# Mutating a minibinder against a Bacillaceae DUF3156 family protein

The target was a DUF3156 family protein from Bacillaceae, possibly a single domain of it.

Target sequence: MGIYSIIDNRAWNSLKLVTDQFNAFTTVTRTDINRIELDAEKIGIKSMYSSYKVMNKWMGRVYIFKWHCFIEDSALPHNQTIKLQYRGKLFGEKIPEFTSKHELATKLNKDPEIIKICKAIDFEKLELSYSKRDNGWNIEIWPNYGDFIWMLIPPVRYFRKPNDVEIQQTIQLVQRIRDVFTS

Starting binder sequence: SEEEKEKRLRLIKQLLREFVDQDTEYLGDDPEENEKVKEEINEAKDIDELIAVFKKFLRRVMKNHNKKIDLKAVENRLRKIYNSEDEDEFLENL

The two are predicted to dock like this:
Amino acid sequence: MGIYSIIDNRAWNSLKLVTDQFNAFTTVTRTDINRIELDAEKIGIKSMYSSYKVMNKWMGRVYIFKWHCFIEDSALPHNQTIKLQYRGKLFGEKIPEFTSKHELATKLNKDPEIIKICKAIDFEKLELSYSKRDNGWNIEIWPNYGDFIWMLIPPVRYFRKPNDVEIQQTIQLVQRIRDVFTS
Amino acid sequence: SEEEKEKRLRLIKQLLREFVDQDTEYLGDDPEENEKVKEEINEAKDIDELIAVFKKFLRRVMKNHNKKIDLKAVENRLRKIYNSEDEDEFLENL
């Protein structure tokens, strides 16, 4: 049993530590070592689970915390992708903007609550992919919390849990996106 | 305890052997040279000898690949892990 086995187990525990904080909003159930499900119907969407994307490095591992959500929407004729980007001006605050080849990004950009949340959390990645086959949106969220990093060279250990506001805003974000798409 | 320190030395040796294998796999360094390094790791009698062997290996990596590695920071972390007083501190330092 090697040290990487110990480090992996710490990461799996960290995944649970972050995801369990969402118990205030819904039921949390681990379904696999690297997958923890929320009862997404209690928050008004089809599914939501957390997992780590594991990245092996020379002398380390990076575990990237991801939310994976699915929101039903049968109204769209084609597959499409919407991505969040942050644009900053010199000495100005970063401005979140959803970009897409299609007009639906404009609806997200006009929702002041979504933009407020994006400013507050400062997401590493937020991508929405519509699947015509599945009649819905797959949403991938890499928030500014939950990552677990272990490296010997350089010597790095990192893990940060979300605060209560970030937890509430994560749930609100998904609910607001659902509202935009079903309005 | 003496038993805990011996266990930690074995775990650190195992970790460092894996890092040497990763040097061959990711950086392309000579596997015959790296097998010799792993044998030196196995034969180290204490943490001081083990760190000396590993720092020698890292100096070679720095030279071969123009990498900047803070050898003192690596040593300090390995000693902190080795000198942990109980399992909770060990996990905290790891």
């Amino acid at each position: 049993m090697g040290i990487y086995s110990i480090i992996d187990n710490r990461a799996w525990n960290s995944l649970k530590l972050v995801t369990d904080q969402f118990n205030a909003f819904t039921t949390v159930t681990r379904t696999d070592i690297n997958r923890i499900e929320l009862d997404a119907e209690k928050i008004g969407i089809k599914s939501m689970y957390s997992s780590y994307k594991v990245m092996n490095k020379w002398m380390g591992r990076v575990y990237i915390f991801k939310w994976h959500c699915f929101i039903e929407d049968s109204a769209l004729p084609h597959n499409q992708t919407i991505k969040l980007q942050y644009r900053g001006k010199l000495f100005g605050e970063k401005i979140p903007e959803f970009t897409s080849k299609h007009e639906l990004a404009t609806k997200l950009n006009k929702d002041p609550e979504i933009i407020k949340i994006c400013k507050a959390i400062d997401f590493e990645k937020l991508e929405l992919s519509y699947s015509k086959r599945d009649n819905g949106w797959n949403i991938e969220i890499w928030p500014n919390y939950g990552d677990f990093i272990w490296m010997l060279i350089p010597p790095v250990r990192y893990f940060r849990k979300p605060n209560d506001v970030e937890i509430q805003q994560t749930i609100q974000l998904v609910q607001r996106i659902r509202d935009v798409f079903t309005s | 305890s003496e038993e805990e320190k011996e266990k930690r030395l074995r775990l650190i040796k195992q970790l460092l052997r894996e890092f040497v294998d990763q040097d061959t796999e990711y950086l392309g360094d000579d596997p015959e040279e790296n097998e010799k390094v792993k044998e030196e790791i196995n034969e180290a009698k204490d943490i001081d000898e083990l760190i000396a062997v590993f720092k020698k290996f890292l100096r070679r990596v720095m030279k071969n690949h123009n990498k900047k590695i803070d050898l003192k920071a690596v040593e300090n972390r390995l000693r902190k892990i080795y000198n942990s007083e109980d399992e909770d501190e060990f996990l905290e330092n790891l």

All structures and binding outcomes here were predicted from computer models, and none was measured.

## V to Q at position 74

The first variant changed V74, in the binder's fourth helix, which rested against I153 in a target loop. It came out far behind the starting design in the prediction. The model could not place the variant on the target with confidence, so there were no new contacts to interpret. A plausible inference is that a longer side chain ending in a polar amide suited this greasy spot poorly. The starting design remained the reference, the best design so far.

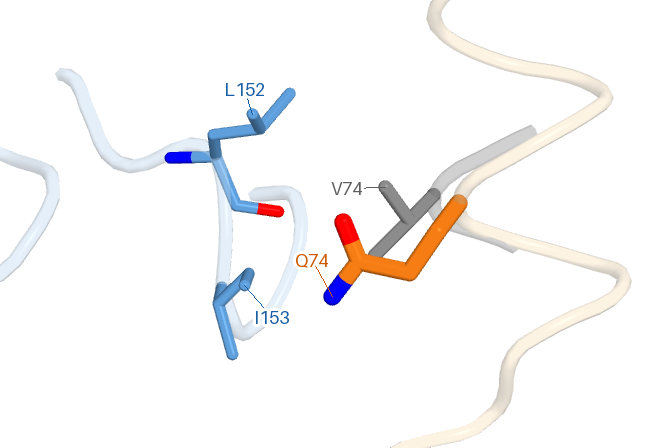
V to Q at position 74 near target L152 and I153, with the variant overlaid on the earlier pose and the old side chain in gray, the new one in orange and target residues in blue. In every panel, a dashed line is a polar contact in that particular model; the text counts only contacts that most of the models share.

## L to F at position 11

L11, in the binder's first helix, touched I3 in the helix near the target's N-terminus. With F there, the prediction came out about level with the reference. The ring reached both I3 and I6 of the target, but binder L15, F19 and R77 lost their packing against target W150, Y4 and P155, respectively. The gain and the losses may have cancelled, and L11 stayed.

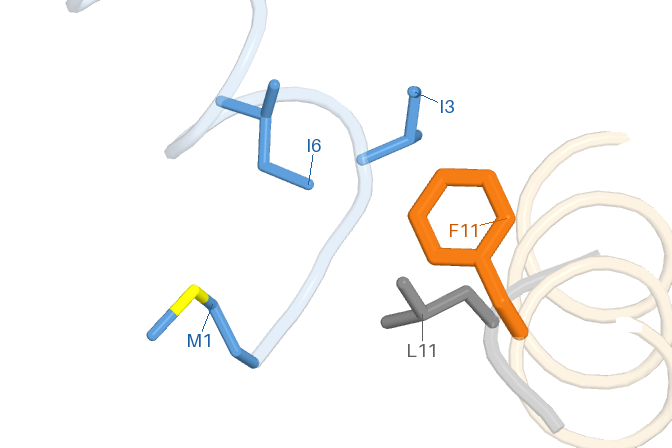
L to F at position 11, shown with target M1, I3 and I6.

## F to M at position 19

Further along the first helix, binder F19 sat against target Y4, M59, W150 and L152 and made a backbone hydrogen bond with target W58. The M variant came out ahead in the prediction and became the reference.

M19 kept M59, W150 and L152 while giving up Y4 and the hydrogen bond, and binder F54 gained contact with target I153. Methionine is hydrophobic but slimmer and more flexible than phenylalanine, so it probably fitted among these large side chains more easily, even though it touched less of the target.

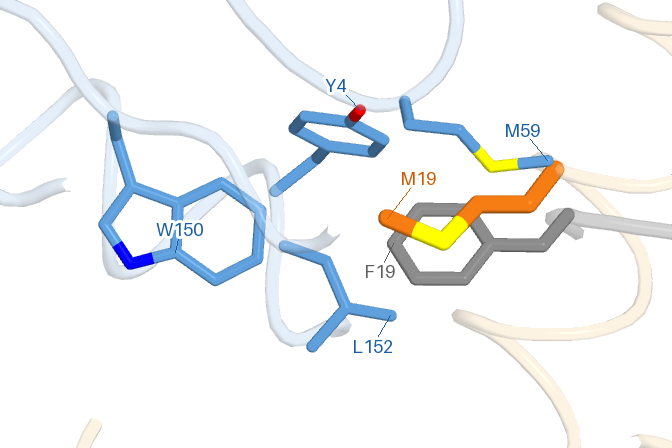
F to M at position 19, shown with target Y4, M59, W150 and L152.

## F to Y at position 54

In the new reference, F54 in the binder's third helix leaned on target I153. Adding a hydroxyl to its ring put the variant behind in the prediction. Y54 lay against target M59 instead, and binder Q22 gained a hydrogen bond to the backbone of target K57. In this background, the ring's shift away from I153 may have cost more than the new bond supplied. The mutation was not carried forward.

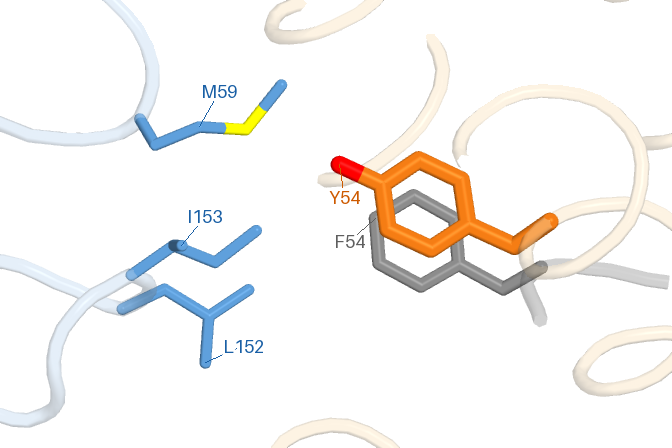
F to Y at position 54, shown with target M59, L152 and I153.

## L to W at position 11

This variant replaced binder L11, still touching target I3, with the largest aromatic side chain. It fell behind the reference in the prediction. W11 covered target I3 and I6, and binder Q22 picked up target Y4, but binder L15 and R77 both came away from target W150. Since F had been tolerated, the bulkier indole may have been more than this site could comfortably hold. L11 was retained.

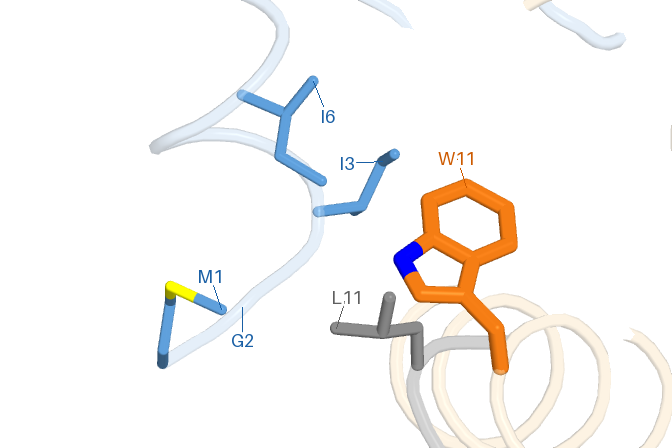
L to W at position 11, shown with target M1, G2, I3 and I6.

## L to T at position 15

Binder L15, one turn along from L11, bridged target I3, Y4 and W150. Swapping it for the smaller, polar T left the prediction essentially unchanged.

T15 no longer reached W150, but it kept I3 and Y4 and hydrogen bonded to the I3 backbone. Binder Q14, M19 and Q22 gained contacts with target G2, Y4 and W58, respectively, while binder L11 lost target I3 and binder F54 lost target I153. The hydrogen bond may have helped offset the reduced hydrophobic surface. The reference kept L15.

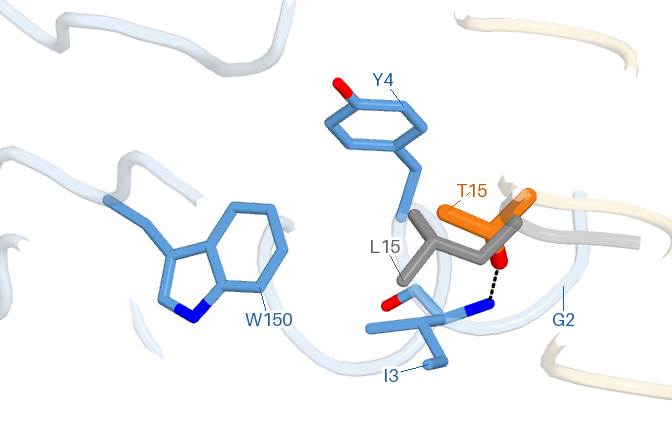
L to T at position 15, shown with target G2, I3, Y4 and W150.

## R to M at position 77

R77, in the binder's fourth helix, lay along target W150, L152 and P155 and hydrogen bonded to the backbone of target M151. The uncharged M variant came out behind in the prediction, so R77 stayed.

M77 touched target L152, P155 and R157, without the W150 contact or the hydrogen bond. Binder M19 also lost W150, and binder F54 and V74 both lost target I153. In exchange, binder F54 reached target L152, and binder E92 and L94 made backbone hydrogen bonds with target R10. The position may prefer a long side chain with a polar tip, although the loosened packing around I153 could also account for the result.

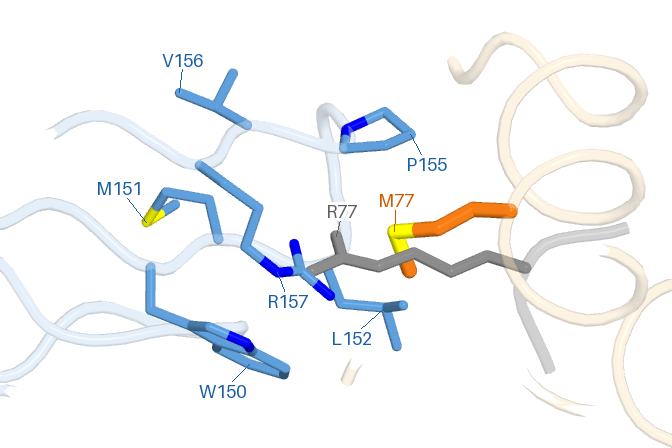
R to M at position 77, shown with target W150, M151, L152, P155, V156 and R157.

## L to I at position 58

Binder L58, in the third helix, packed against target I153. Its isomer I came out neither ahead nor behind in the prediction. I58 held on to I153 and added target W58, which binder Q22 now touched as well. Either aliphatic shape seemed adequate here, and the reference was left as it was.

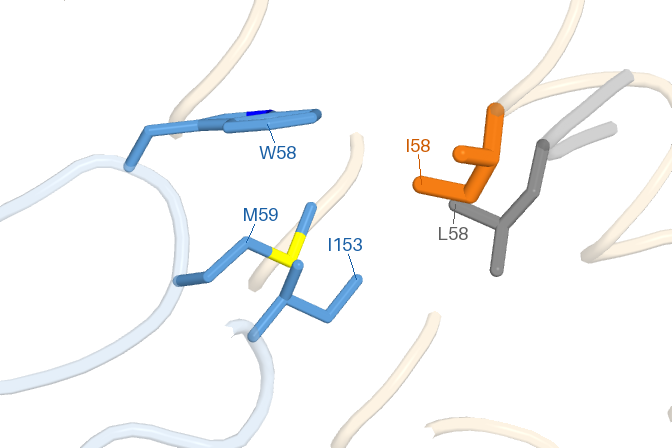
L to I at position 58, shown with target W58, M59 and I153.

## L to I at position 16

L16, in the binder's first helix, only grazed target L152. The prediction for the I variant was much the same as for the reference. I16 made no consistent contact with the target, suggesting that this conservative swap was too peripheral to matter. It was not kept.

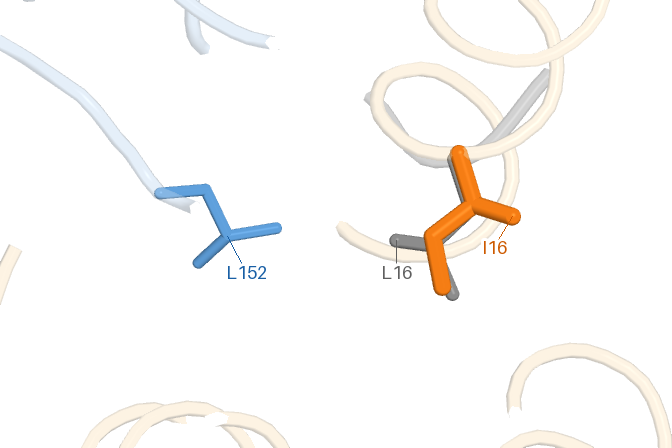
L to I at position 16, shown with target L152.

## L to F at position 11, with M19 present

The earlier mutation of binder L11, which touched target I3, was repeated on the reference carrying M19. Once again the two designs ran about even in the prediction.

This time F11 touched only target I6. Binder E18 hydrogen bonded to the target I3 backbone, and binder M19 and Q22 met target Y4, while binder L15, M19 and R77 all lost target W150. Similar W150 losses had accompanied W11, so those alone could not explain why W fared worse than F. The reference kept L11.

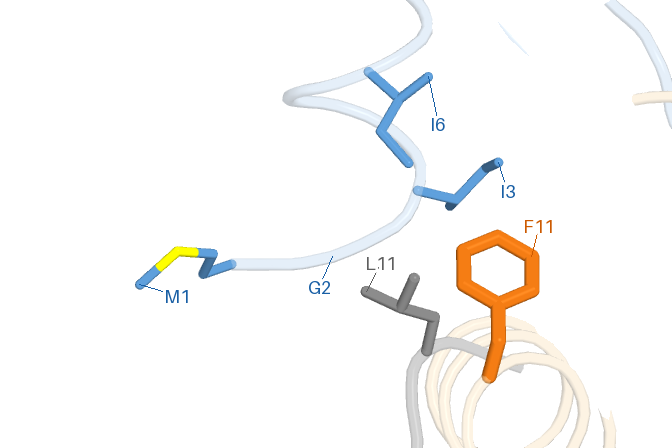
L to F at position 11 in the M19 background, shown with target M1, G2, I3 and I6.

## R to K at position 77 and L to I at position 94

This variant carried two mutations. Binder R77 had packed on target W150, L152 and P155 and hydrogen bonded to the target M151 backbone. L94, the binder's C-terminal residue, had touched target I3 and I6 and made a backbone hydrogen bond with W150. Together, the mutations came out far ahead in the prediction, and both entered the reference.

K77 kept only L152 and P155. I94 preserved the old contacts and added packing against target I7 and W150. Binder V74 gained target L152, and binder E92 formed a salt bridge with target R157, while binder Q22 lost its hydrogen bond to the target M59 backbone. The branched I94 may have filled its hydrophobic patch better, and the shorter K77 may have left room for the salt bridge. Neither mutation was tried alone, so the credit could not be divided.

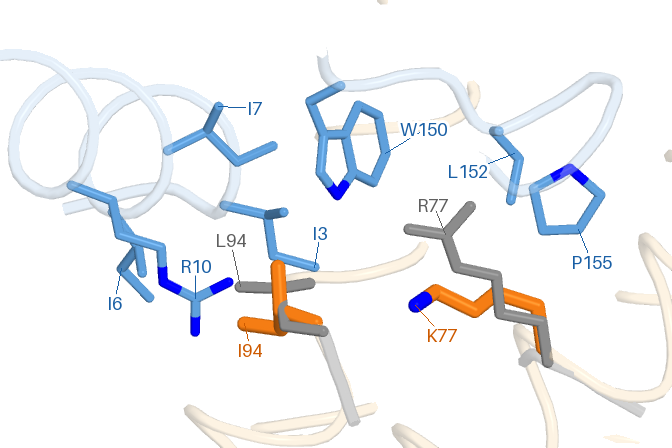
R to K at position 77 and L to I at position 94, shown with target I3, I6, I7, R10, W150, L152 and P155.

## M to F at position 19

Binder M19, in contact with target M59, W150 and L152, was returned to the original F. That put the variant far behind the reference in the prediction.

F19 regained target Y4, and binder Q22 and F54 picked up interactions with target M59, but binder L15 lost W150. M had now beaten F in two backgrounds, supporting the inference that a flexible chain fitted this site better than a rigid ring. M19 stayed.

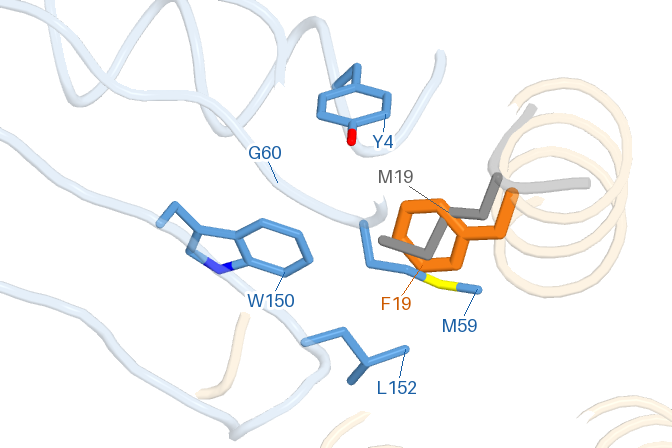
M to F at position 19, shown with target Y4, M59, G60, W150 and L152.

## Q to E at position 22 and L to F at position 78

Q22, in the binder's first helix, only brushed target Y4, K57, W58 and G60, while L78, in the fourth helix, rested on target L152. The double mutant came out far behind in the prediction, and neither mutation was kept.

E22 packed against Y4 and hydrogen bonded to it and to the target M59 backbone. F78 still touched L152, and binder F54 gained M59, but binder L15 and I94 both lost their packing on target W150. Partly burying a carboxylate could have been costly, or the larger F78 could have displaced its neighbors. This variant could not distinguish the two explanations.

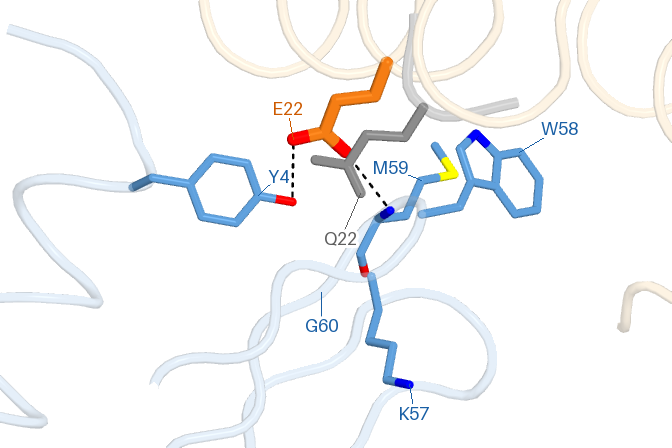
Q to E at position 22, one of the variant's two mutations, shown with target Y4, K57, W58, M59 and G60.

## L to I at position 15

Binder L15, spanning target I3, Y4 and W150, was exchanged for its isomer. The variant landed far behind in the prediction, and L15 remained.

I15 touched only I3. Binder L11 lost target I3, and binder V74 and K77 lost target L152, despite new interactions from binder E18 and Q22. T also branches close to the backbone and had also lost W150 without penalty, so neither feature was a sufficient explanation. Unlike T15, I15 lost Y4 and offered no hydrogen bond, which may have mattered, though the backgrounds differed too.

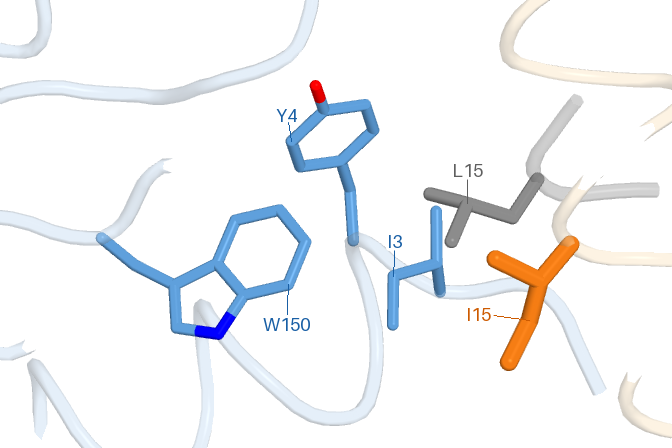
L to I at position 15, shown with target I3, Y4 and W150.

## F to Y at position 54, with K77 and I94 present

Binder F54, still against target I153, was changed to Y on the updated reference. This time the variant came out ahead in the prediction and became the reference.

Y54 stayed on I153, whereas it had moved to target M59 before. Binder Q22 gained packing on target K57, binder M19 lost target W150, and binder K77 came close to the like-charged target R157. These contacts did not clearly explain the gain, but the reversal suggested that the value of Y54 depended on the surrounding sequence.

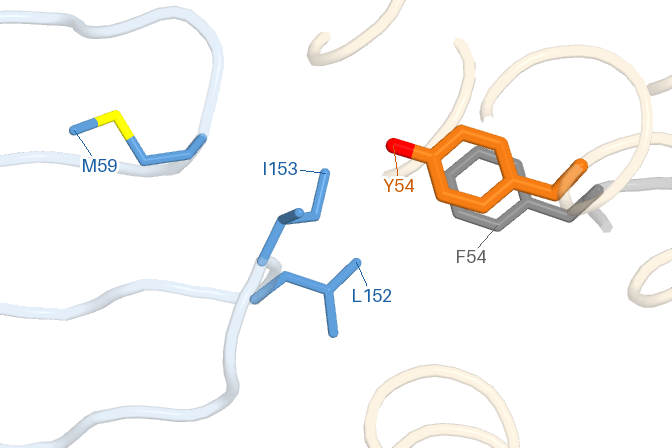
F to Y at position 54 in the K77 and I94 background, shown with target M59, L152 and I153.

## The resulting design

The best design overall carried M19, Y54, K77 and I94. It came out far ahead of the starting design in the prediction, with a confidently modeled interface.

Final binder sequence: SEEEKEKRLRLIKQLLREMVDQDTEYLGDDPEENEKVKEEINEAKDIDELIAVYKKFLRRVMKNHNKKIDLKAVENKLRKIYNSEDEDEFLENI

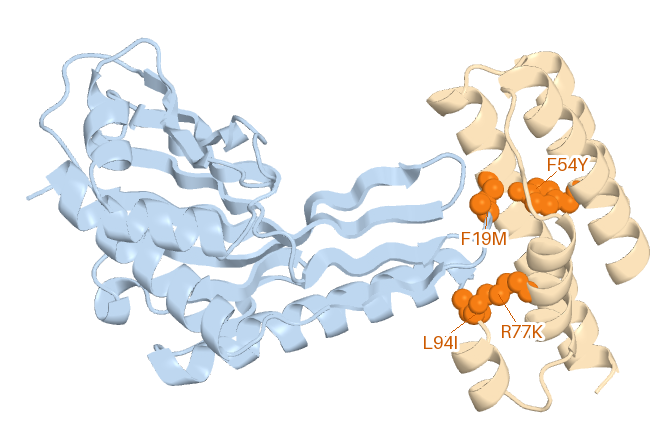
The whole final complex, with the target in pale blue, the binder in pale orange and the side chains that differ from the start as orange spheres.

## What this target wants from a binder

The predictions favor a largely hydrophobic face with carefully sized side chains. Binder L11, L15 and I94 covered the target's N-terminal helix, with L15 also reaching target W150. Binder M19 met target M59 and L152, where a flexible chain was preferred to a ring. Binder positions 54, 58, 74 and 78 covered target L152 and I153, favoring an aromatic at 54, L or I at 58 and a small hydrophobic residue at 74. Binder L27, V61 and I69 packed on target W58 but were never varied.

Among the polar positions, the best model had binder Q22 hydrogen bonding to target Y4 and K57, binder E92 pairing with target R157, and binder K77 lying along target L152 and P155. K77 was favored together with I94, and Y54 only once that pair was present.

The predictions argue against W at binder position 11, I at 15, F at 19, Q at 74, M at 77, and E22 combined with F78. Extra contacts alone did not reliably improve predicted binding, so each mutation is best judged by the fit of the whole interface in its current background.